# Fitting a helical minibinder to a cytochrome b5 domain

A site that mixes hydrophobic side chains with histidines and charged groups poses a chemical problem: a binder must cover the greasy surface without leaving polar groups cut off from both water and partners. The target here, the cytochrome b5 heme-binding domain-containing protein from Flustrina (possibly a single domain of it), presented such a site.

Target sequence: MQAVSERLFSRKEVSQHCEPHSCWVVVNNTVYDLTEFIYKHPAGEDMILEHAGLDCTSVFQDVGHSKNARNLLAKYKIGLLTEEERTSTVQT

Starting 92-residue minibinder: SNARKEKKERLEKIMDKKIAKMVKKLKPLAETPDDRLMLEFMRMELYQELEELIDENLDKSDEEIEEMFDEILEEDEKEFEEKLKELKKKRQ

The two are predicted to dock like this:
């Protein structure tokens, strides 16, 4: 089976997924669907729902030296932001 | 097997309770929405790490696995508190 190209999402589309039954976030120009995590581990969902549908890159970068943080979201990835909406991910 | 599935489910319930206890302790320290999102990313990381730990250690007793949970949770709790101190210092 051949891999399909990356799906592309606008920030407006991501922002529509801001509820427990459909919760997406943007981190480093990448779109993640966290709905399954919330369903499986609902205690604490209020903390992610404050940022549901939004860009969480700066907070994730604050976590970003953990060895596990680099792979934390990988299984939730659903695609990328459209190229015109991408921001620089260079860290200083 | 059914025995291994039942052990995993039992340990996942213990994991859930221990993570919830730690989050309850740390949540008052997470004063801003960004602090709370950082705590949520840590919670996600812990579930991923502890679920892998269960899968890798099914041959050990429940008590041994629970002790491994406690060691990881204690370390992550300390690291989160230290990270918050750094961030609050930058805000001043």
């Amino acid at each position: 089976m051949q891999a399909v190209s990356e799906r592309l999402f606008s920030r407006k589309e991501v922002s529509q997924h801001c509820e427990p039954h459909s919760c997406w976030v943007v981190v480093n120009n990448t779109v993640y669907d966290l709905t399954e995590f919330i369903y499986k581990h609902p205690a604490g969902e209020d903390m992610i729902l404050e940022h549901a549908g939004l860009d969480c890159t700066s907070v994730f970068q604050d976590v970003g030296h953990s060895k596990n943080a680099r792979n934390l979201l990988a299984k939730y990835k659903i695609g990328l932001l459209t190229e015109e909406e991408r921001t620089s991910t260079v860290q200083t | 097997s059914n025995a291994r599935k039942e052990k995993k489910e039992r340990l996942e319930k213990i994991m859930d309770k221990k993570i919830a206890k730690m989050v309850k302790k740390l949540k008052p320290l997470a004063e801003t929405p960004d602090d709370r999102l950082m705590l949520e990313f840590m919670r996600m990381e812990l579930y991923q790490e502890l679920e892998e730990l269960i899968d890798e250690n099914l041959d050990k007793s429940d008590e041994e696995i629970e002790e491994m949970f406690d060691e990881i949770l204690e370390e992550d709790e300390k690291e989160f508190e230290e990270k918050l101190k750094e961030l609050k210092k930058k805000r001043q």

All structures and binding effects were predicted by computation, and none was measured.

The binder's second helix made most of the starting contacts, and replacements lay in that helix unless noted. Each variant was built from the best design so far.

## R43A+E49Q+L87A

Binder R43 lay against target F37 and H41, hydrogen-bonding to the latter's backbone. Binder E49 and L87 (helix 3) grazed target N68 and D62, respectively. After the replacements, the binder was predicted to hold the target far more loosely than the starting design did. None of the new residues made steady contact, and losing the arginine was a plausible, though not isolated, cause.

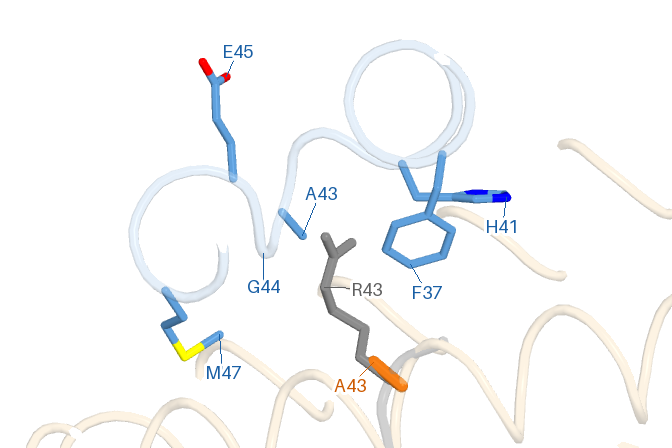
R43A near target F37 and H41, with the old side chain gray, the new one orange and target residues blue. The close-ups each come from a single predicted structure, whose polar contacts are dashed; only those that persist from model to model count as bonds in the text.

## R36T

Binder R36 touched target M47 and formed a salt bridge with target E50. One would expect the R36T variant to bind more weakly than the starting design. Threonine kept the methionine contact but lost the salt bridge, suggesting that the charge pair mattered.

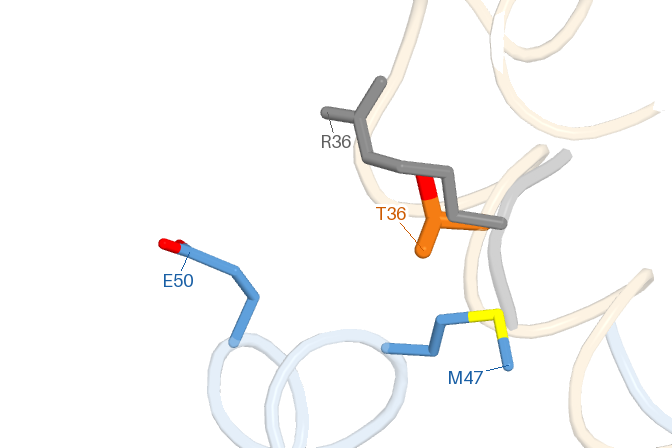
R36T beside target M47 and E50.

## D34W

Binder D34 hydrogen-bonded to target H51 and rested against target V59. After D34W, the binder showed a large loss in predicted affinity. It could not be placed reliably on the target, perhaps because a bulky indole did not fit where the small carboxylate had been.

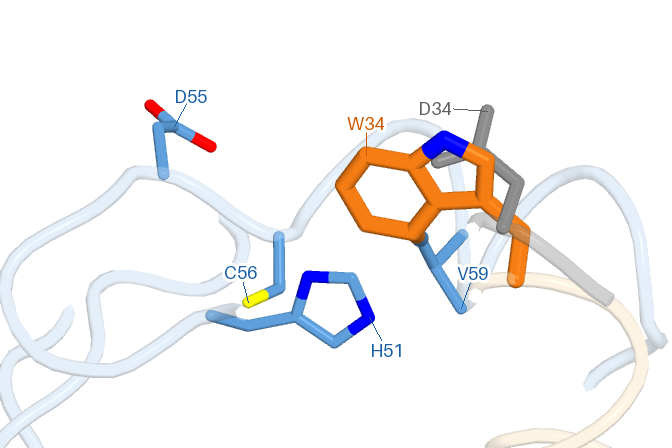
D34W near target H51, C56 and V59.

## E40A+E45G

Binder E40 lay against target M47 and I48, while binder E45 hydrogen-bonded to target S66 and touched target N68. With both replaced, the modelled binder held on more tightly than the starting design, and the pair was carried forward.

Alanine still touched target M47, glycine brushed target N68 and A69, and binder Q48 now reached target N68, N71 and L72. Removing a side chain may have let the helix settle differently, outweighing several lost contacts.

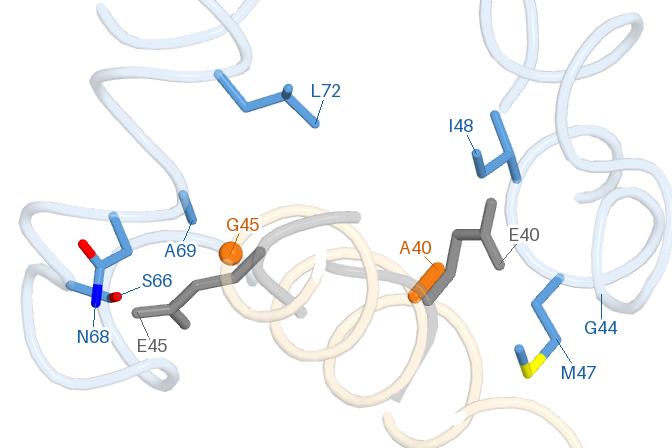
E45G and E40A near target M47, I48, S66 and N68.

## D34E+R36Y+E49D

Binder D34 and E49 hydrogen-bonded to target H51 and N68, respectively, and binder R36 paired with target E50. This variant was expected to bind much more weakly than the best design so far. Binder D49 preserved its hydrogen bond, but E34 and Y36 kept only nonpolar contacts, so their lost polar links probably contributed.

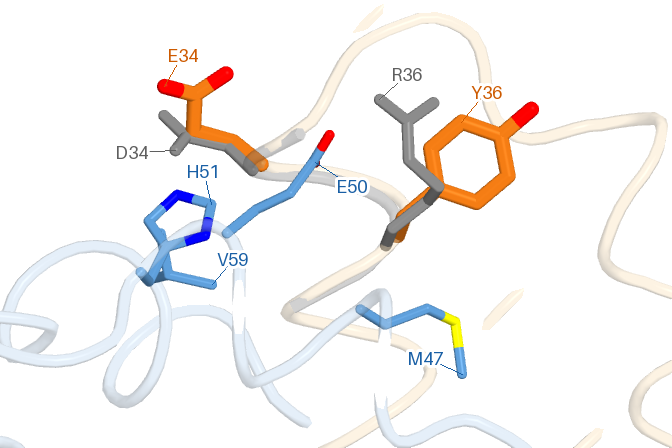
R36Y and D34E near target M47, E50, H51 and V59.

## M38V

Binder M38 leaned on target D62 and V63. M38V brought a gain in computed affinity and was kept. Valine only skimmed target V59, D62 and V63, and binder E49 lost its hydrogen bond, so the contacts did not explain the gain.

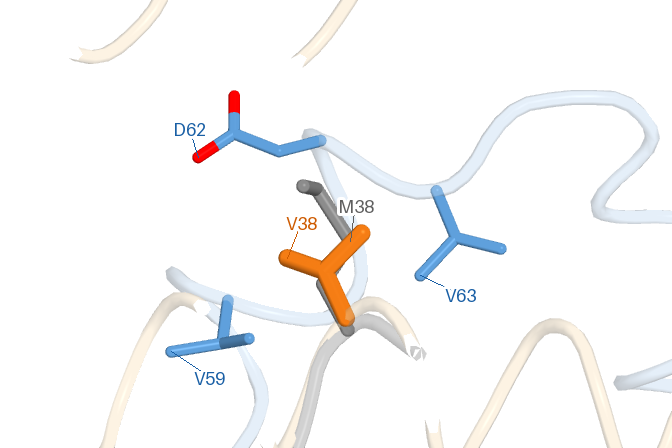
M38V beside target V59, D62 and V63.

## A20R+A40K+K90R

Binder A20 (helix 1) grazed target A43, binder A40 touched target M47, and binder K90 (helix 3) paired with target D62. After these replacements, the predicted hold was far looser than that of the best design so far. No dependable binding arrangement emerged. Long, positive side chains in place of the alanines may have disrupted the fit.

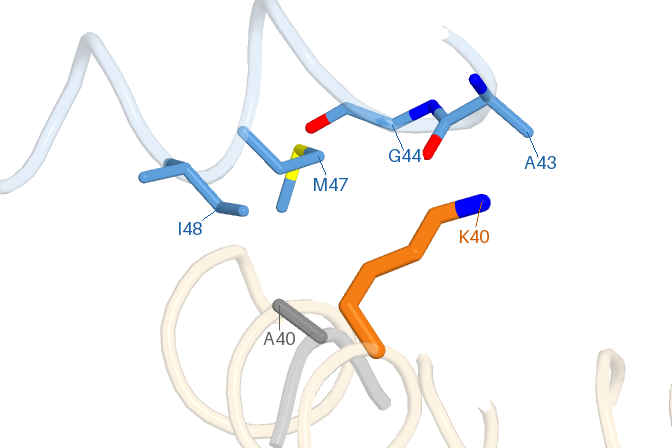
A40K near target A43, M47 and I48.

## K27R+L37A+A40E

Binder K27 (helix 1) formed a salt bridge with target D46 and, like binder A40, touched target M47. Binder L37 covered target H51, C56 and V59. One would expect this variant to bind more tightly than the best design so far, and all three replacements were carried forward.

Binder R27 lost the salt bridge and A37 touched only target H51, but the restored E40 and neighbouring F41 both reached target I48. A smaller residue at position 37 may have let the phenylalanine seat better, although no replacement was tested alone.

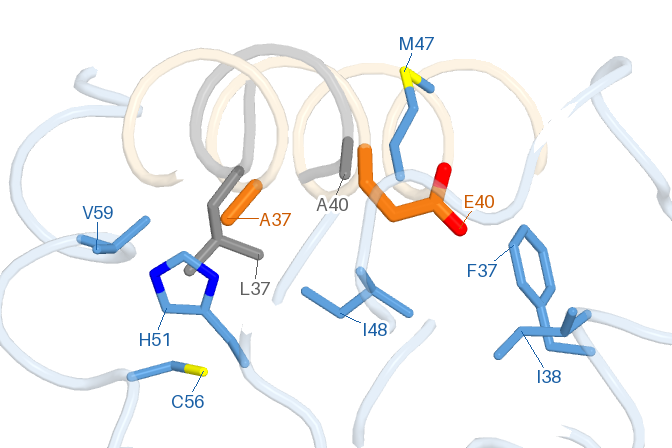
L37A and A40E near target M47, I48, H51 and V59.

## F41I

Binder F41 nestled among target I48, C56, V59, F60, V63 and L73. F41I caused a large loss in predicted affinity. Isoleucine reached only target F60 and V63, suggesting that a shorter, branched side chain could not fill this hydrophobic pocket.

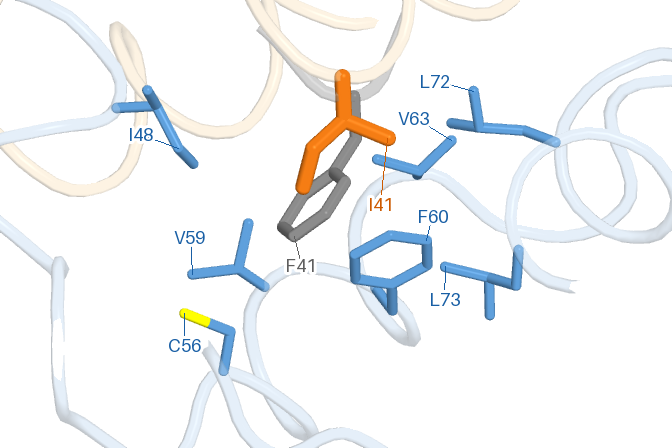
F41I among target I48, C56, V59, F60, V63 and L73.

## V23D+E49Y

Binder V23 (helix 1) rested on target M47, and binder E49 lightly touched target N68. With both replaced, the modelled binder held on much more loosely than the best design so far. Tyrosine settled against target N68, but aspartate made no lasting contact, and binder L39 also left target M47. A charge probably suited the methionine's greasy surroundings poorly.

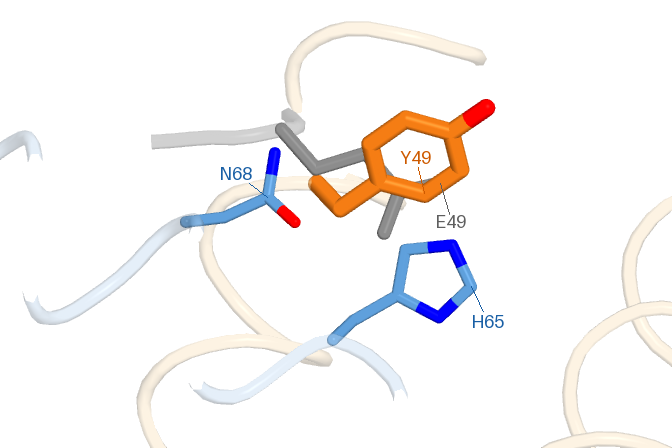
E49Y beside target H65 and N68.

## P33V+F41L+R43K

Binder P33 touched target E50, binder F41 filled the pocket, and binder R43 engaged target F37 and H41. The variant was expected to bind far more weakly than the best design so far.

Valine added a contact with target H51, but leucine reached only target V59, F60 and V63, and lysine bonded instead to the backbone of target A43 and E45. An underfilled pocket and the relocated hydrogen bonding may both have contributed.

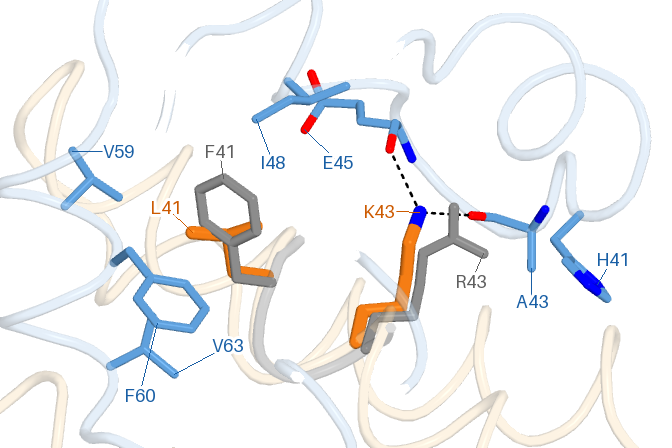
F41L and R43K near target H41, A43, E45, F60 and V63.

## V38L+Y47K+E79Y

Binder V38 touched target V59 and V63, binder Y47 lay against target F37 and H41, and binder E79 (helix 3) grazed target H65. Together, the replacements produced a steep loss in computed affinity. The complex was too uncertain to assign contacts, leaving the missing aromatic ring at position 47 as just one possible cause.

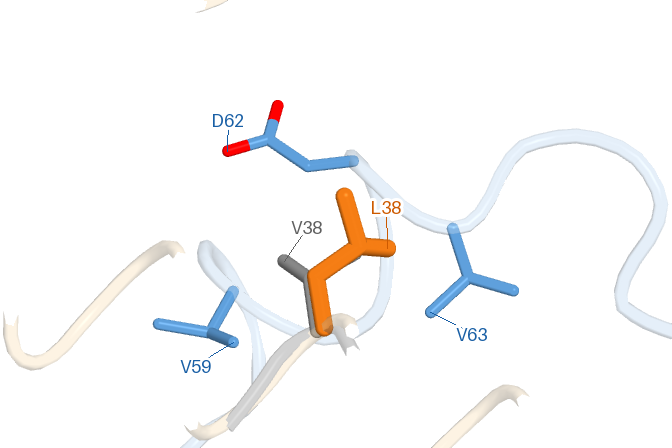
V38L near target V59, D62 and V63, with the variant overlaid on the earlier design's pose.

## P33G

Binder P33 sat against target E50 near the start of helix 2. After P33G, the binder was predicted to hold on more loosely than the best design so far. Glycine only brushed target E50 and H51, and the distant binder Q48 lost contact with target N68, N71 and K75. Proline's rigidity may have helped position the helix.

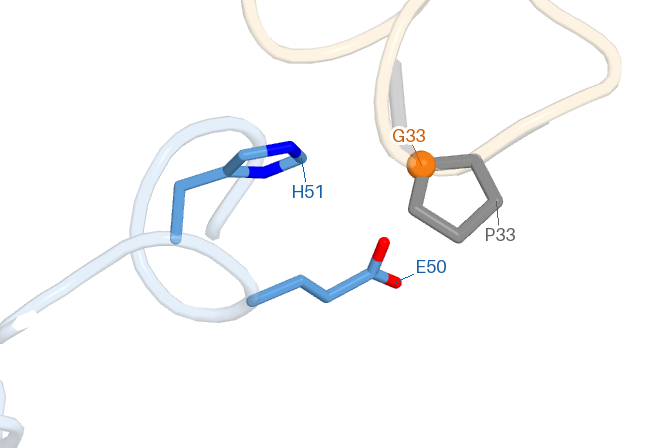
P33G beside target E50 and H51.

## D34P+F41L+Y47F

Binder D34 bonded to target H51, binder F41 occupied the pocket, and binder Y47 met target F37 and H41. One would expect this variant to bind much more weakly than the best design so far. It found no reliable placement, so the cause remained uncertain, but proline could not reproduce the aspartate's hydrogen bond and leucine had earlier underfilled the pocket.

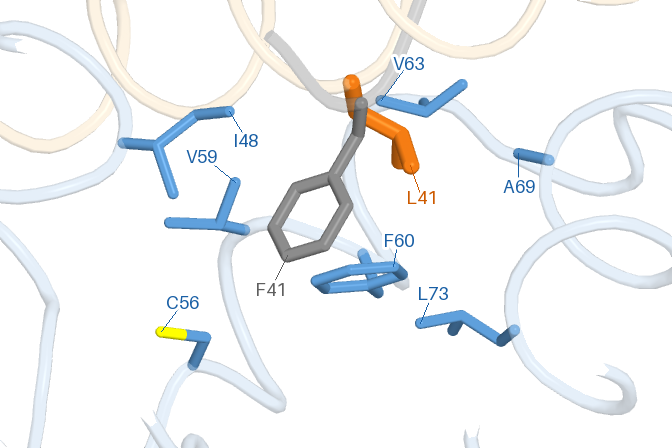
F41L among target I48, V59, F60, V63 and L73.

## E12L+F41Y

Binder E12 (helix 1) skimmed target K40, while binder F41 spanned the pocket from target I48 to L73. After these replacements, predicted affinity fell sharply. Leucine made no steady contact, and tyrosine retained only target F60, V63 and L73. Its hydroxyl probably fitted the nonpolar pocket poorly, although E12L could also have contributed.

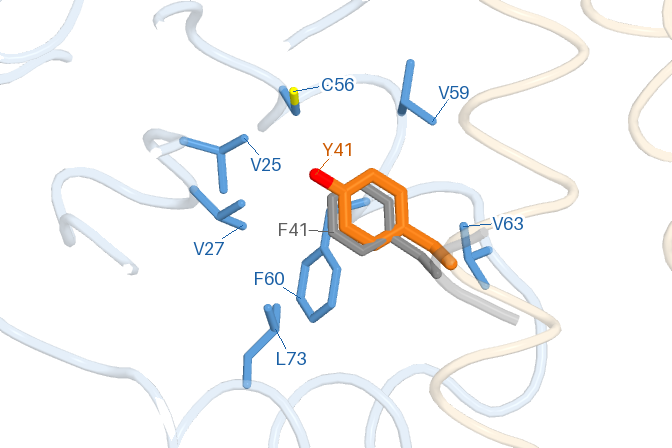
F41Y among target C56, V59, F60, V63 and L73.

## K83I

Binder K83 (helix 3) lay along target D62 and hydrogen-bonded to its backbone. After K83I, the modelled hold was far looser than that of the best design so far. Isoleucine merely grazed target D62 and V63, and binder D16 and Q48 lost contacts elsewhere. The lysine's reach and amino group probably tethered this edge of the interface.

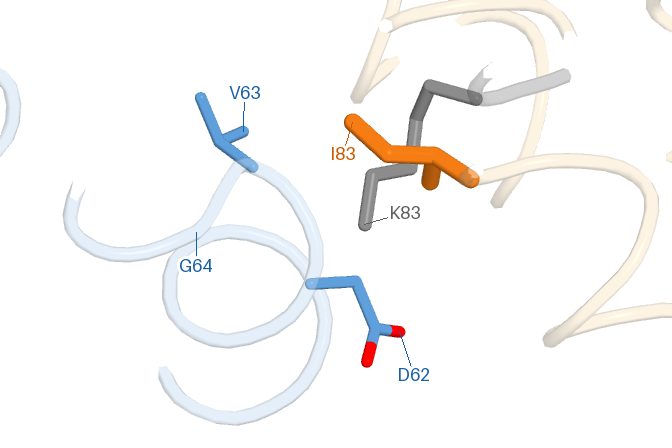
K83I near target D62, V63 and G64.

## R27K+G45E

Binder R27 (helix 1) touched target M47, and binder G45 brushed target N68 and A69. With both starting residues restored, the variant was expected to bind far more weakly than the best design so far.

The salt bridge to target D46 and hydrogen bond to target S66 returned. However, glutamate now lay against target L72, and binder Q48 lost its contacts with target N68, N71 and L72. This mirrored E40A+E45G and suggested, without isolating it, that glutamate at position 45 obstructed Q48.

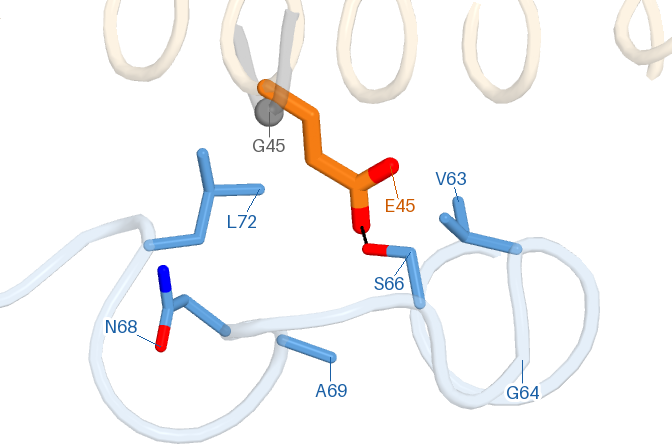
G45E near target S66, N68, A69 and L72.

## K27R+L37A+M38V+E45G: the final design

The overall best design arose from the K27R+L37A+A40E variant. It carried four net replacements, since position 40 had returned to glutamate. Its interface was modelled with confidence, and it was predicted to bind far more tightly than the starting design.

Final sequence: SNARKEKKERLEKIMDKKIAKMVKKLRPLAETPDDRAVLEFMRMGLYQELEELIDENLDKSDEEIEEMFDEILEEDEKEFEEKLKELKKKRQ

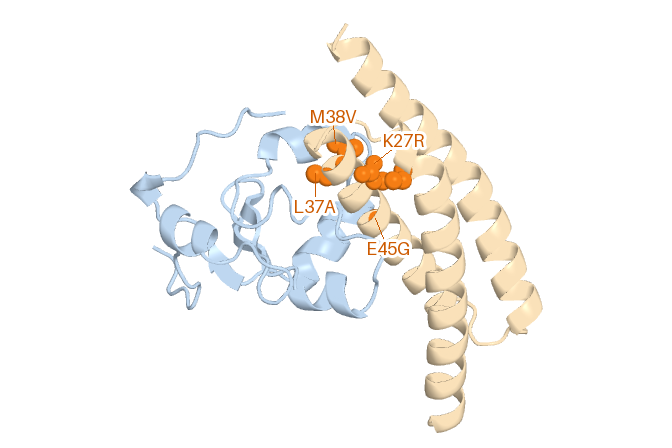
The final complex, with the target pale blue, the binder pale orange and side chains that differ from the start as orange spheres.

## What this target wants from a binder

The predictions favored phenylalanine at binder position 41, filling the pocket around target F60 and V63. Around it, binder V23, L39 and E40 covered target M47, while binder M44 and Y47 met target F37.

They also favored polar side chains of suitable reach: aspartate at 34 for target H51, arginine at 36 for target E50, lysine at 83 for the backbone of target D62 and, less certainly, arginine at 43 for the backbone of target H41. Proline was preferred to glycine at 33, and valine to methionine at 38. Alanine at 37 and glycine at 45 were supported only in combinations, the glycine apparently letting binder Q48 reach the target.

The computed outcomes argued against tryptophan at 34, isoleucine at 41, and shortening the basic residues at 36 and 83. Combined replacements also cast doubt on leucine or tyrosine at 41, aspartate at 23, lysine at 40 or 47, and glutamate at 45, even though that glutamate offered a hydrogen bond.